The target was UPF0235 protein DCR71_04990, from Dehalococcoidia.

Target sequence: MPLDLQNTDESHAKIAVQITPSASKNEVIGMQNDVLRIKISAPPVKGKANKELIDYLSHLLGISKDRLDIIKGHTSKNKLISIEGLSKISVLEKILSDTTR

Starting antibody Fv, with heavy (HC) and light (LC) chains each numbered sequentially: VH: QVQLVQSGAEVKKPGSSVKVSCKASGGNFRKDPFSWVRQAPGQGLEWMGGIQLLLGMTNYAQKFQGRVTITADESTSTAYMELSSLRSEDTAVYYCARGQYVKDEDTGPVSSMTDIWGQGTTVTVSS VL: QSALTQPASVSASPGQSITISCTGTSSEIGNNDRISWYQQHPGKAPKLLIFDVSKRPSGVSHRFSGSKSGNTASLTISGLQAEDEADYYCASRLSLVTTVFGTGTKVTVL

Modelled complex:
Amino acid sequence: MPLDLQNTDESHAKIAVQITPSASKNEVIGMQNDVLRIKISAPPVKGKANKELIDYLSHLLGISKDRLDIIKGHTSKNKLISIEGLSKISVLEKILSDTTR
Amino acid sequence: QVQLVQSGAEVKKPGSSVKVSCKASGGNFRKDPFSWVRQAPGQGLEWMGGIQLLLGMTNYAQKFQGRVTITADESTSTAYMELSSLRSEDTAVYYCARGQYVKDEDTGPVSSMTDIWGQGTTVTVSS
Amino acid sequence: QSALTQPASVSASPGQSITISCTGTSSEIGNNDRISWYQQHPGKAPKLLIFDVSKRPSGVSHRFSGSKSGNTASLTISGLQAEDEADYYCASRLSLVTTVFGTGTKVTVL
Repeated sequence: MPLDLQNTDESHAKIAVQITPSASKNEVIGMQNDVLRIKISAPPVKGKANKELIDYLSHLLGISKDRLDIIKGHTSKNKLISIEGLSKISVLEKILSDTTR
Repeated sequence: QVQLVQSGAEVKKPGSSVKVSCKASGGNFRKDPFSWVRQAPGQGLEWMGGIQLLLGMTNYAQKFQGRVTITADESTSTAYMELSSLRSEDTAVYYCARGQYVKDEDTGPVSSMTDIWGQGTTVTVSS
Repeated sequence: QSALTQPASVSASPGQSITISCTGTSSEIGNNDRISWYQQHPGKAPKLLIFDVSKRPSGVSHRFSGSKSGNTASLTISGLQAEDEADYYCASRLSLVTTVFGTGTKVTVL
């Protein structure tokens, strides 16, 4: 039965990220080769960096954590993040609209 | 208050290069995406490439890959497009355009729209 | 990279409504809500009429409306007026730094 999965898949961004753990603060530092580079203020031990990444993205994008999932790279600085209900361009627009820098 | 002012018209010989400038005022130069779009006489709009400084993003249309270079100078708030190895088919008006971020009614979704265009720069390539 | 497909021309009399189609792939149109429409009078830079499929920038007449179904976006101009005679382009933003334009449609007011 065709669910509306194709419509949600259309708005279901998969974003490659590269994290730099143990940074002084959480910060998006740029895009390189279609990979979003992010500093994370947690150490790379026992899922702490992963939790902080999800918390940071949840805050930055203004969406609940259960819409965010690390689908590849749980133990790697290179990760693939699934974001429910946003397109890739929408994710970047939200990041850029946060003008506190 | 947001404006894009482009450099003046140019006449070029085949095989040479042209560099068009686009001076921006207002808005957020580092965050706003910039596009270059050209239009040959009697033809449609043709996207050439774009740049967004804060995230360090640049992309080019495949047709122009290897001949076009798009840069930006934050200290002067000026975007540039350089097209090399010019041919008569490159005769066109060259536009820069700028996106701005729009928030839908207070806390609504954020999007971007390309609503600011430069006046255009005519480049004529002739023998 | 192919341009989005638009009819070459559309014409109608003052007061009538017209619809301009813009067809692309699922990644350009069907699964992408960053669709815009531009009006261009001769010798002028394009002017944004519609962004995000159906939103109007401030100052754009409510006579212009946009919609999308499947891989086709549509611009509707109601109450056609002489000044609407212009070229119209759809565009799809694939990323912050990548845009695909349509082939353009000349609108003639009879």

No binding measurements enter this account; all structures and outcomes are computed predictions.

The first step was LC Arg34Asn, which the modeled complex suggested would greatly loosen binding compared with the starting design. In CDR-L1, the arginine had packed against target Ile89, hydrogen-bonded to Ser90 and formed a salt bridge with Glu93. The variant could not be placed reliably on the target. Asparagine is short and neutral, so it probably offered neither the reach nor the charge for this site. The starting sequence remained the working design.

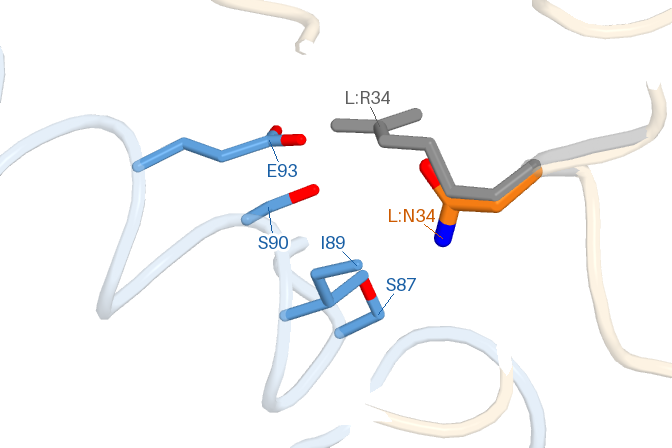
LC Arg34Asn laid onto the earlier pose by target Ile89, Ser90 and Glu93, with the old side chain gray, the new one orange and target residues blue. In every panel, a dashed line is a polar contact in that particular model; the text follows the consensus of the predictions, so the two can differ.

For LC Ser95Thr, predicted binding was lower. Both side chains only grazed target Ile89 from CDR-L3, but other contacts moved. LC Leu96 traded target Ile89 for target Leu96, and HC Ser112 lost packing and a hydrogen bond with target Glu93. The extra methyl group may have nudged the neighboring loops, and the serine was retained.

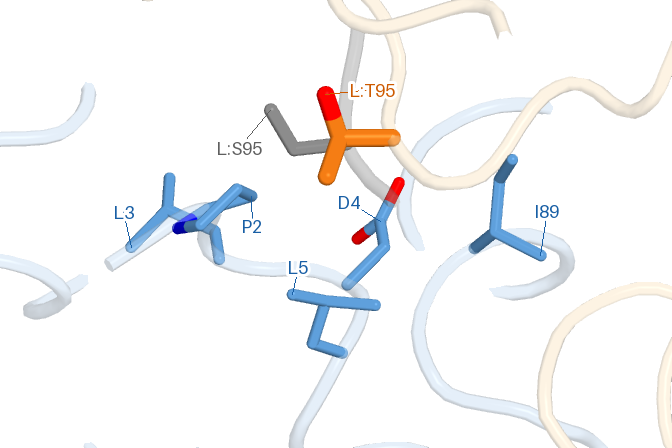
LC Ser95Thr near target Ile89 and the stretch from Pro2 to Leu5.

Carrying HC Asp106Ser and LC Gly30Arg together, the binder formed a stronger predicted interaction than the working design. Neither position, in CDR-H3 and CDR-L1 respectively, touched the target consistently before or after, though HC Lys31 gained packing against target Thr100. The pair made the binder more positive, which might suit the target's acidic Glu93 and Asp98, but the contacts offered little explanation and neither mutation could be credited alone. Both were carried forward.

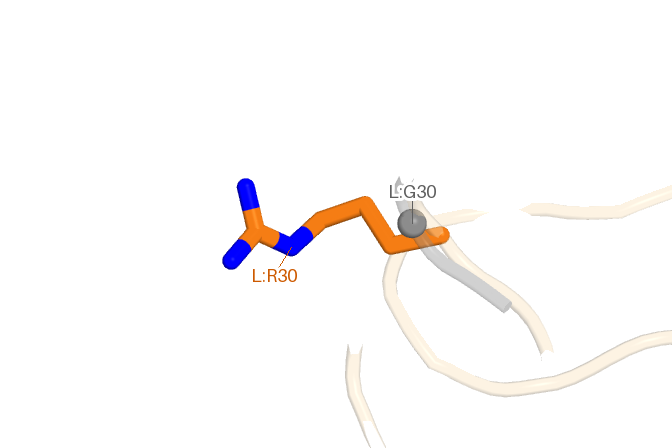
LC Gly30Arg, with no target residue close enough to be drawn.

With LC Leu96Ile in place, the target was predicted to be engaged better. The CDR-L3 leucine had rested on target Ile89 and Leu92, whereas the isoleucine met Leu92 and Leu96 of the same helix. The pose shifted: HC Lys31 moved from target Thr100 to Leu96, and HC Leu55 gave up target Gly30 and a backbone hydrogen bond with Met31 while packing more against Met31 and Leu92. Moving the side chain's branch point apparently improved the fit to this hydrophobic face, and the mutation was kept.

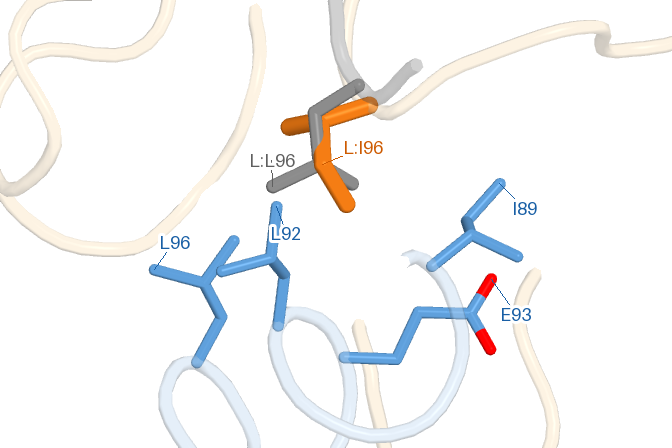
LC Leu96Ile against target Ile89, Leu92, Glu93 and Leu96.

Next came LC Arg93Leu, and the computed verdict was an improved binder. This CDR-L3 arginine had formed a salt bridge with target Glu93, while the leucine made no lasting target contact. LC Arg34 also let go of target Ile89 and Ser90, and HC Gly108 lost a backbone hydrogen bond to target Lys94. In return, LC Ile96 reached target Ile89 and HC Lys103 gained a backbone hydrogen bond to target Thr100. With LC Arg34 still pairing with Glu93, the other arginine was perhaps redundant. The leucine joined the working design.

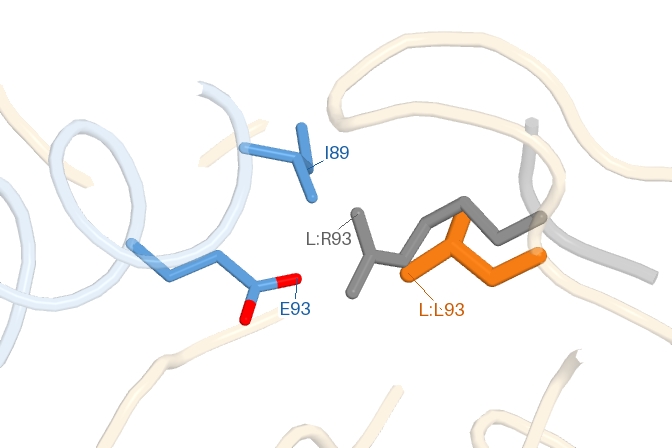
LC Arg93Leu beside target Ile89 and Glu93.

The modeled complex suggested that HC Ser106Ile left binding essentially unchanged. By now the CDR-H3 serine brushed target Leu61, Gly62 and Thr99, and isoleucine added only a glancing contact with His59. A larger hydrophobic group presumably had little to bury at this edge of the interface, and the serine stayed.

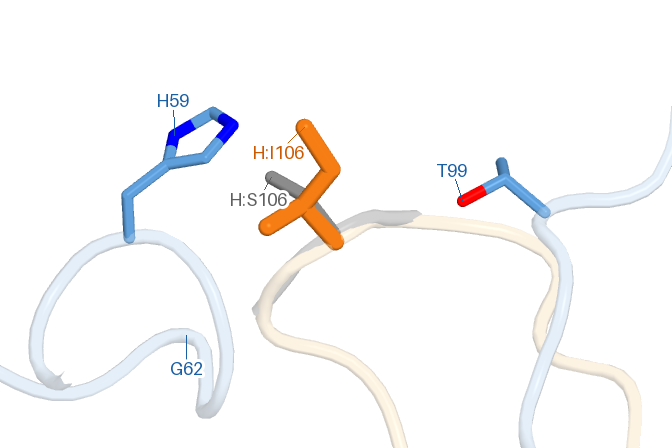
HC Ser106Ile near target His59, Gly62 and Thr99.

For HC Tyr101Asn, predicted binding was much lower. The CDR-H3 tyrosine had lain across target Glu93, Leu96 and Ser97, with a backbone hydrogen bond to Asp98. Asparagine preserved all of this except the Glu93 packing. Elsewhere, LC Arg34 replaced LC Ile96 against target Ile89, and HC Ser112 hydrogen-bonded to target Glu93. The small amide probably could not cover the helix as the ring had, and the mutation was discarded.

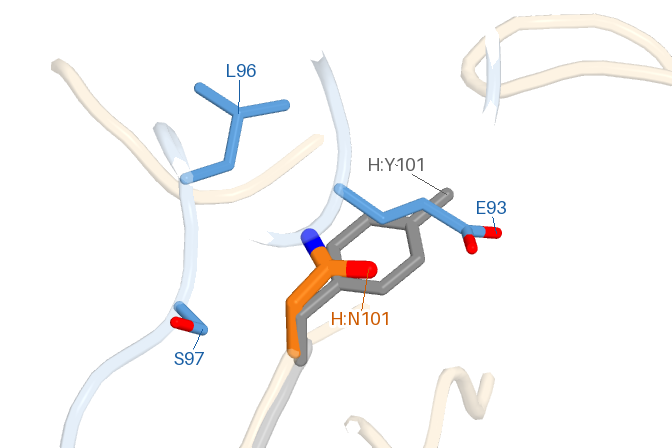
HC Tyr101Asn over target Glu93, Leu96 and Ser97.

Carrying HC Lys103Ile and LC Arg34Asp, the binder formed a far weaker predicted interaction, with no dependable binding mode. The CDR-H3 lysine had hydrogen-bonded to target Ser97 and, through the backbone, to Asp98 and Thr100, while the arginine had paired with target Glu93. Isoleucine has no polar side-chain group, and aspartate would be expected to repel Glu93. The earlier asparagine result suggested that losing the arginine could suffice, so the lysine's own contribution remained unresolved. Neither mutation was kept.

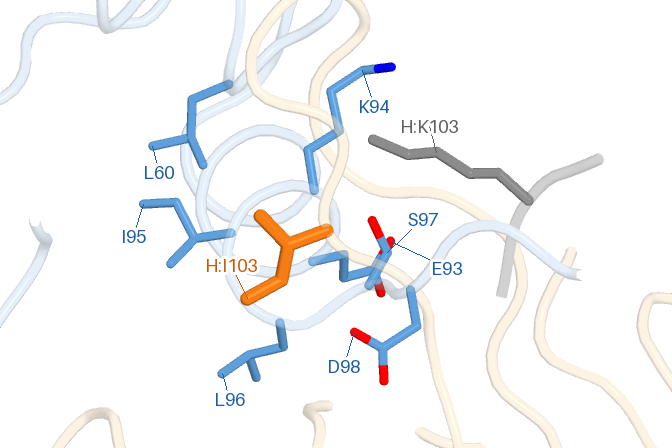
HC Lys103Ile laid onto the earlier pose, near target Leu60 and the stretch from Glu93 to Asp98.

With HC Gln52Val in place, the modeled binder engaged the target about as well as the working design. Both residues packed against target Leu96 from CDR-H2. HC Leu54 left that leucine for target Gly30 and a backbone hydrogen bond with Met31, HC Lys31 switched its hydrogen bond from the target's Ser97 backbone to that of Asp98, and HC Tyr101 lost its bond to Asp98. The glutamine's amide thus seemed dispensable, but valine brought no advantage and was not adopted.

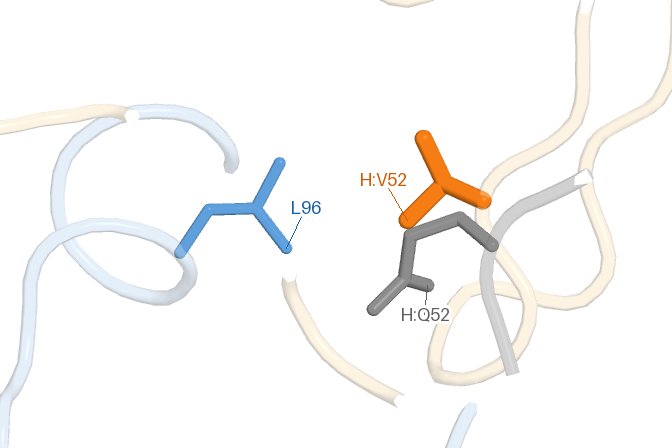
HC Gln52Val against target Leu96.

The computed verdict on HC Lys31Tyr was an equivalent binder. In CDR-H1, the lysine had packed on target Leu96, hydrogen-bonded to the Ser97 backbone and formed a salt bridge with Asp98. Tyrosine lost those polar contacts but packed against target Leu96 and Arg101. As the pose shifted, HC Tyr101 and HC Lys103 lost backbone hydrogen bonds to the target's tail, while HC Leu54 gained one to target Met31. Gains and losses apparently balanced, and the lysine remained.

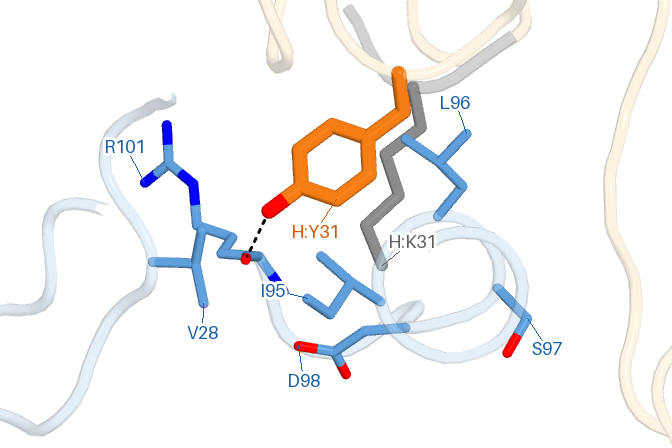
HC Lys31Tyr among target Val28, Leu96, Ser97, Asp98 and Arg101.

The modeled complex suggested that HC Gln52Phe loosened binding severely. Where glutamine had packed against target Leu96, the phenylalanine variant gave no trustworthy pose. Since valine had been tolerated, the likely difficulty was fitting a bulky, rigid ring into this space. The working design kept its glutamine.

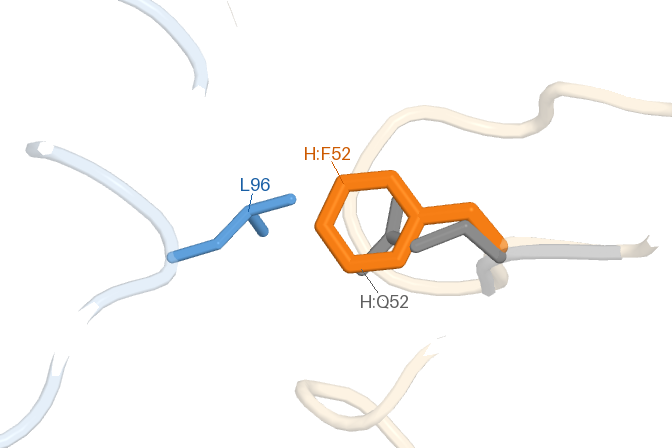
HC Gln52Phe laid onto the earlier pose beside target Leu96.

For HC Tyr101Leu, predicted binding was far lower. Leucine held target Leu96 but lost the tyrosine's contacts with Glu93, Ser97 and Asp98, and the pose shifted. HC Leu54 gained a backbone hydrogen bond to target Met31, but HC Leu55, HC Lys103 and LC Ile96 each lost contact, with target Met31, Thr100 and Ile89 respectively. Both asparagine and leucine had given up the Glu93 packing, suggesting that the tyrosine's breadth mattered beyond simple hydrophobicity. The tyrosine stayed.

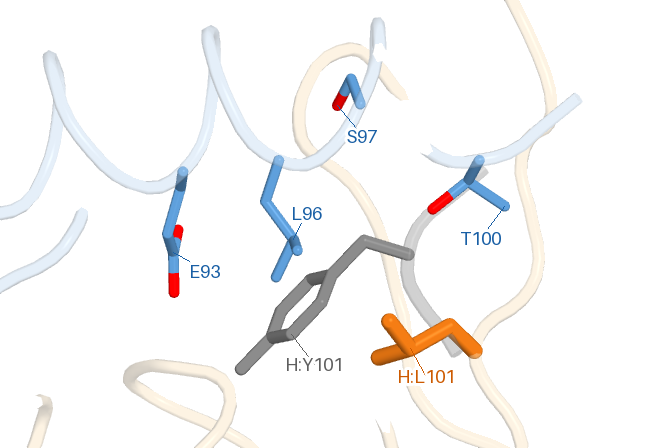
HC Tyr101Leu near target Glu93, Leu96, Ser97 and Thr100.

Carrying HC Arg30Gly, the binder formed a much weaker predicted interaction. The CDR-H1 arginine had hydrogen-bonded to the backbone of target Ile29, on a strand, whereas glycine made no persistent contact. The pose shifted, and the adjacent HC Lys31 lost its hold on target Leu96 and Ser97. HC Leu55 and HC Ser112 regained backbone hydrogen bonds seen in the starting design, apparently without compensating. Glycine probably removed an anchor and made the loop more flexible, and it was rejected.

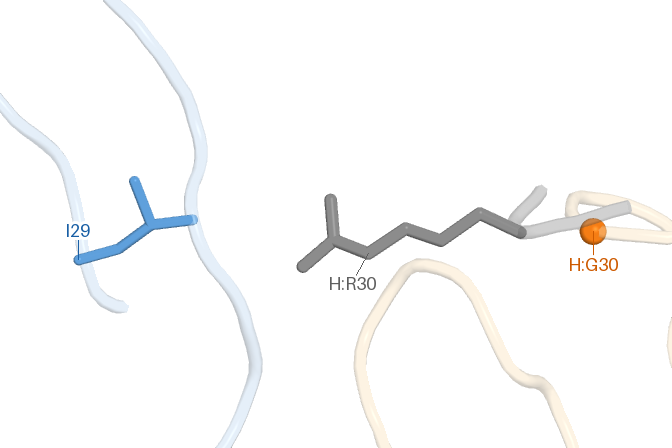
HC Arg30Gly beside target Ile29.

With LC Ile96Asn in place, the target was predicted to be engaged far worse. The isoleucine had nestled against target Ile89, Leu92 and Leu96, and the variant found no convincing pose. Asparagine is similar in size, but this nonpolar patch presumably offered its amide no hydrogen-bonding partner to replace water. Isoleucine was retained.

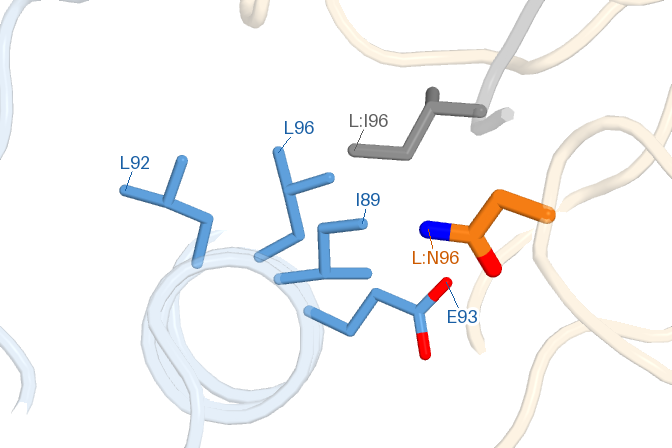
LC Ile96Asn laid onto the earlier pose by target Ile89, Leu92, Glu93 and Leu96.

For HC Leu54Ile, the computed verdict was a greatly impaired binder. The CDR-H2 leucine had packed on target Leu96, but in a shifted pose the isoleucine met Thr99 instead. Branching next to the backbone may have prevented the original fit, even though the same exchange had been favorable at LC position 96. The mutation was not kept.

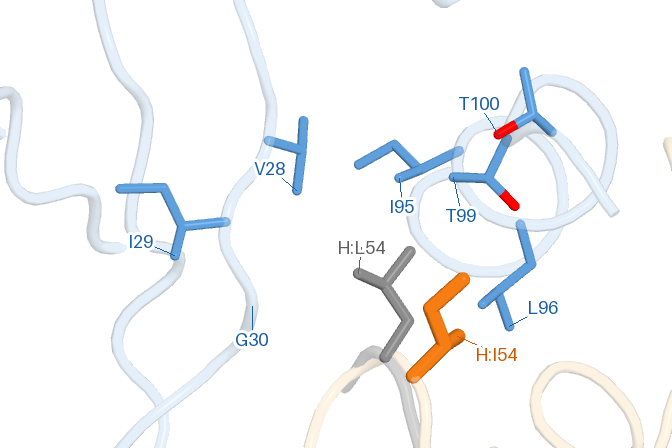
HC Leu54Ile among target Val28, Ile29, Gly30, Leu96 and Thr99.

The best design overall therefore carried HC Asp106Ser, LC Gly30Arg, LC Arg93Leu and LC Leu96Ile. It was predicted to bind far better than the starting design, with a confidently modeled interface.

Final sequence: VH: QVQLVQSGAEVKKPGSSVKVSCKASGGNFRKDPFSWVRQAPGQGLEWMGGIQLLLGMTNYAQKFQGRVTITADESTSTAYMELSSLRSEDTAVYYCARGQYVKDESTGPVSSMTDIWGQGTTVTVSS VL: QSALTQPASVSASPGQSITISCTGTSSEIRNNDRISWYQQHPGKAPKLLIFDVSKRPSGVSHRFSGSKSGNTASLTISGLQAEDEADYYCASLLSIVTTVFGTGTKVTVL

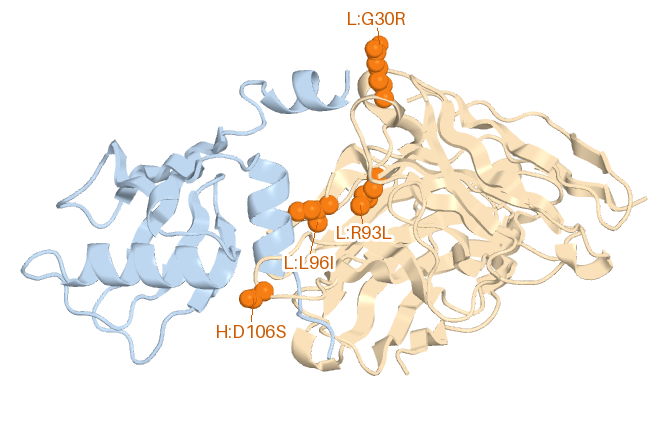
The whole final complex, with the target pale blue, the binder pale orange and side chains that differ from the start as orange spheres.

Taken together, the predictions favored close, well-shaped packing on the target's helical face of Ile89, Leu92 and Leu96, extending to Met31. That meant isoleucine at LC 96, leucine at HC 54, the broad tyrosine ring at HC 101 and a modest side chain such as glutamine or valine at HC 52. HC Leu55 also packed there, though it was never varied.

Around this core, the models favored arginine at LC 34 for target Glu93 and at HC 30 for the target Ile29 backbone, with CDR-H3 hydrogen-bonding along the target's tail from Ser97 to Thr100. HC 31 accepted lysine or tyrosine, HC 106 accepted serine or isoleucine, and LC 93 did better with leucine despite losing a salt bridge. The predictions argued against replacing either anchoring arginine with a short residue, shrinking HC Tyr101, putting a polar group at LC 96 or a ring at HC 52, and introducing beta-branching at HC 54 or LC 95.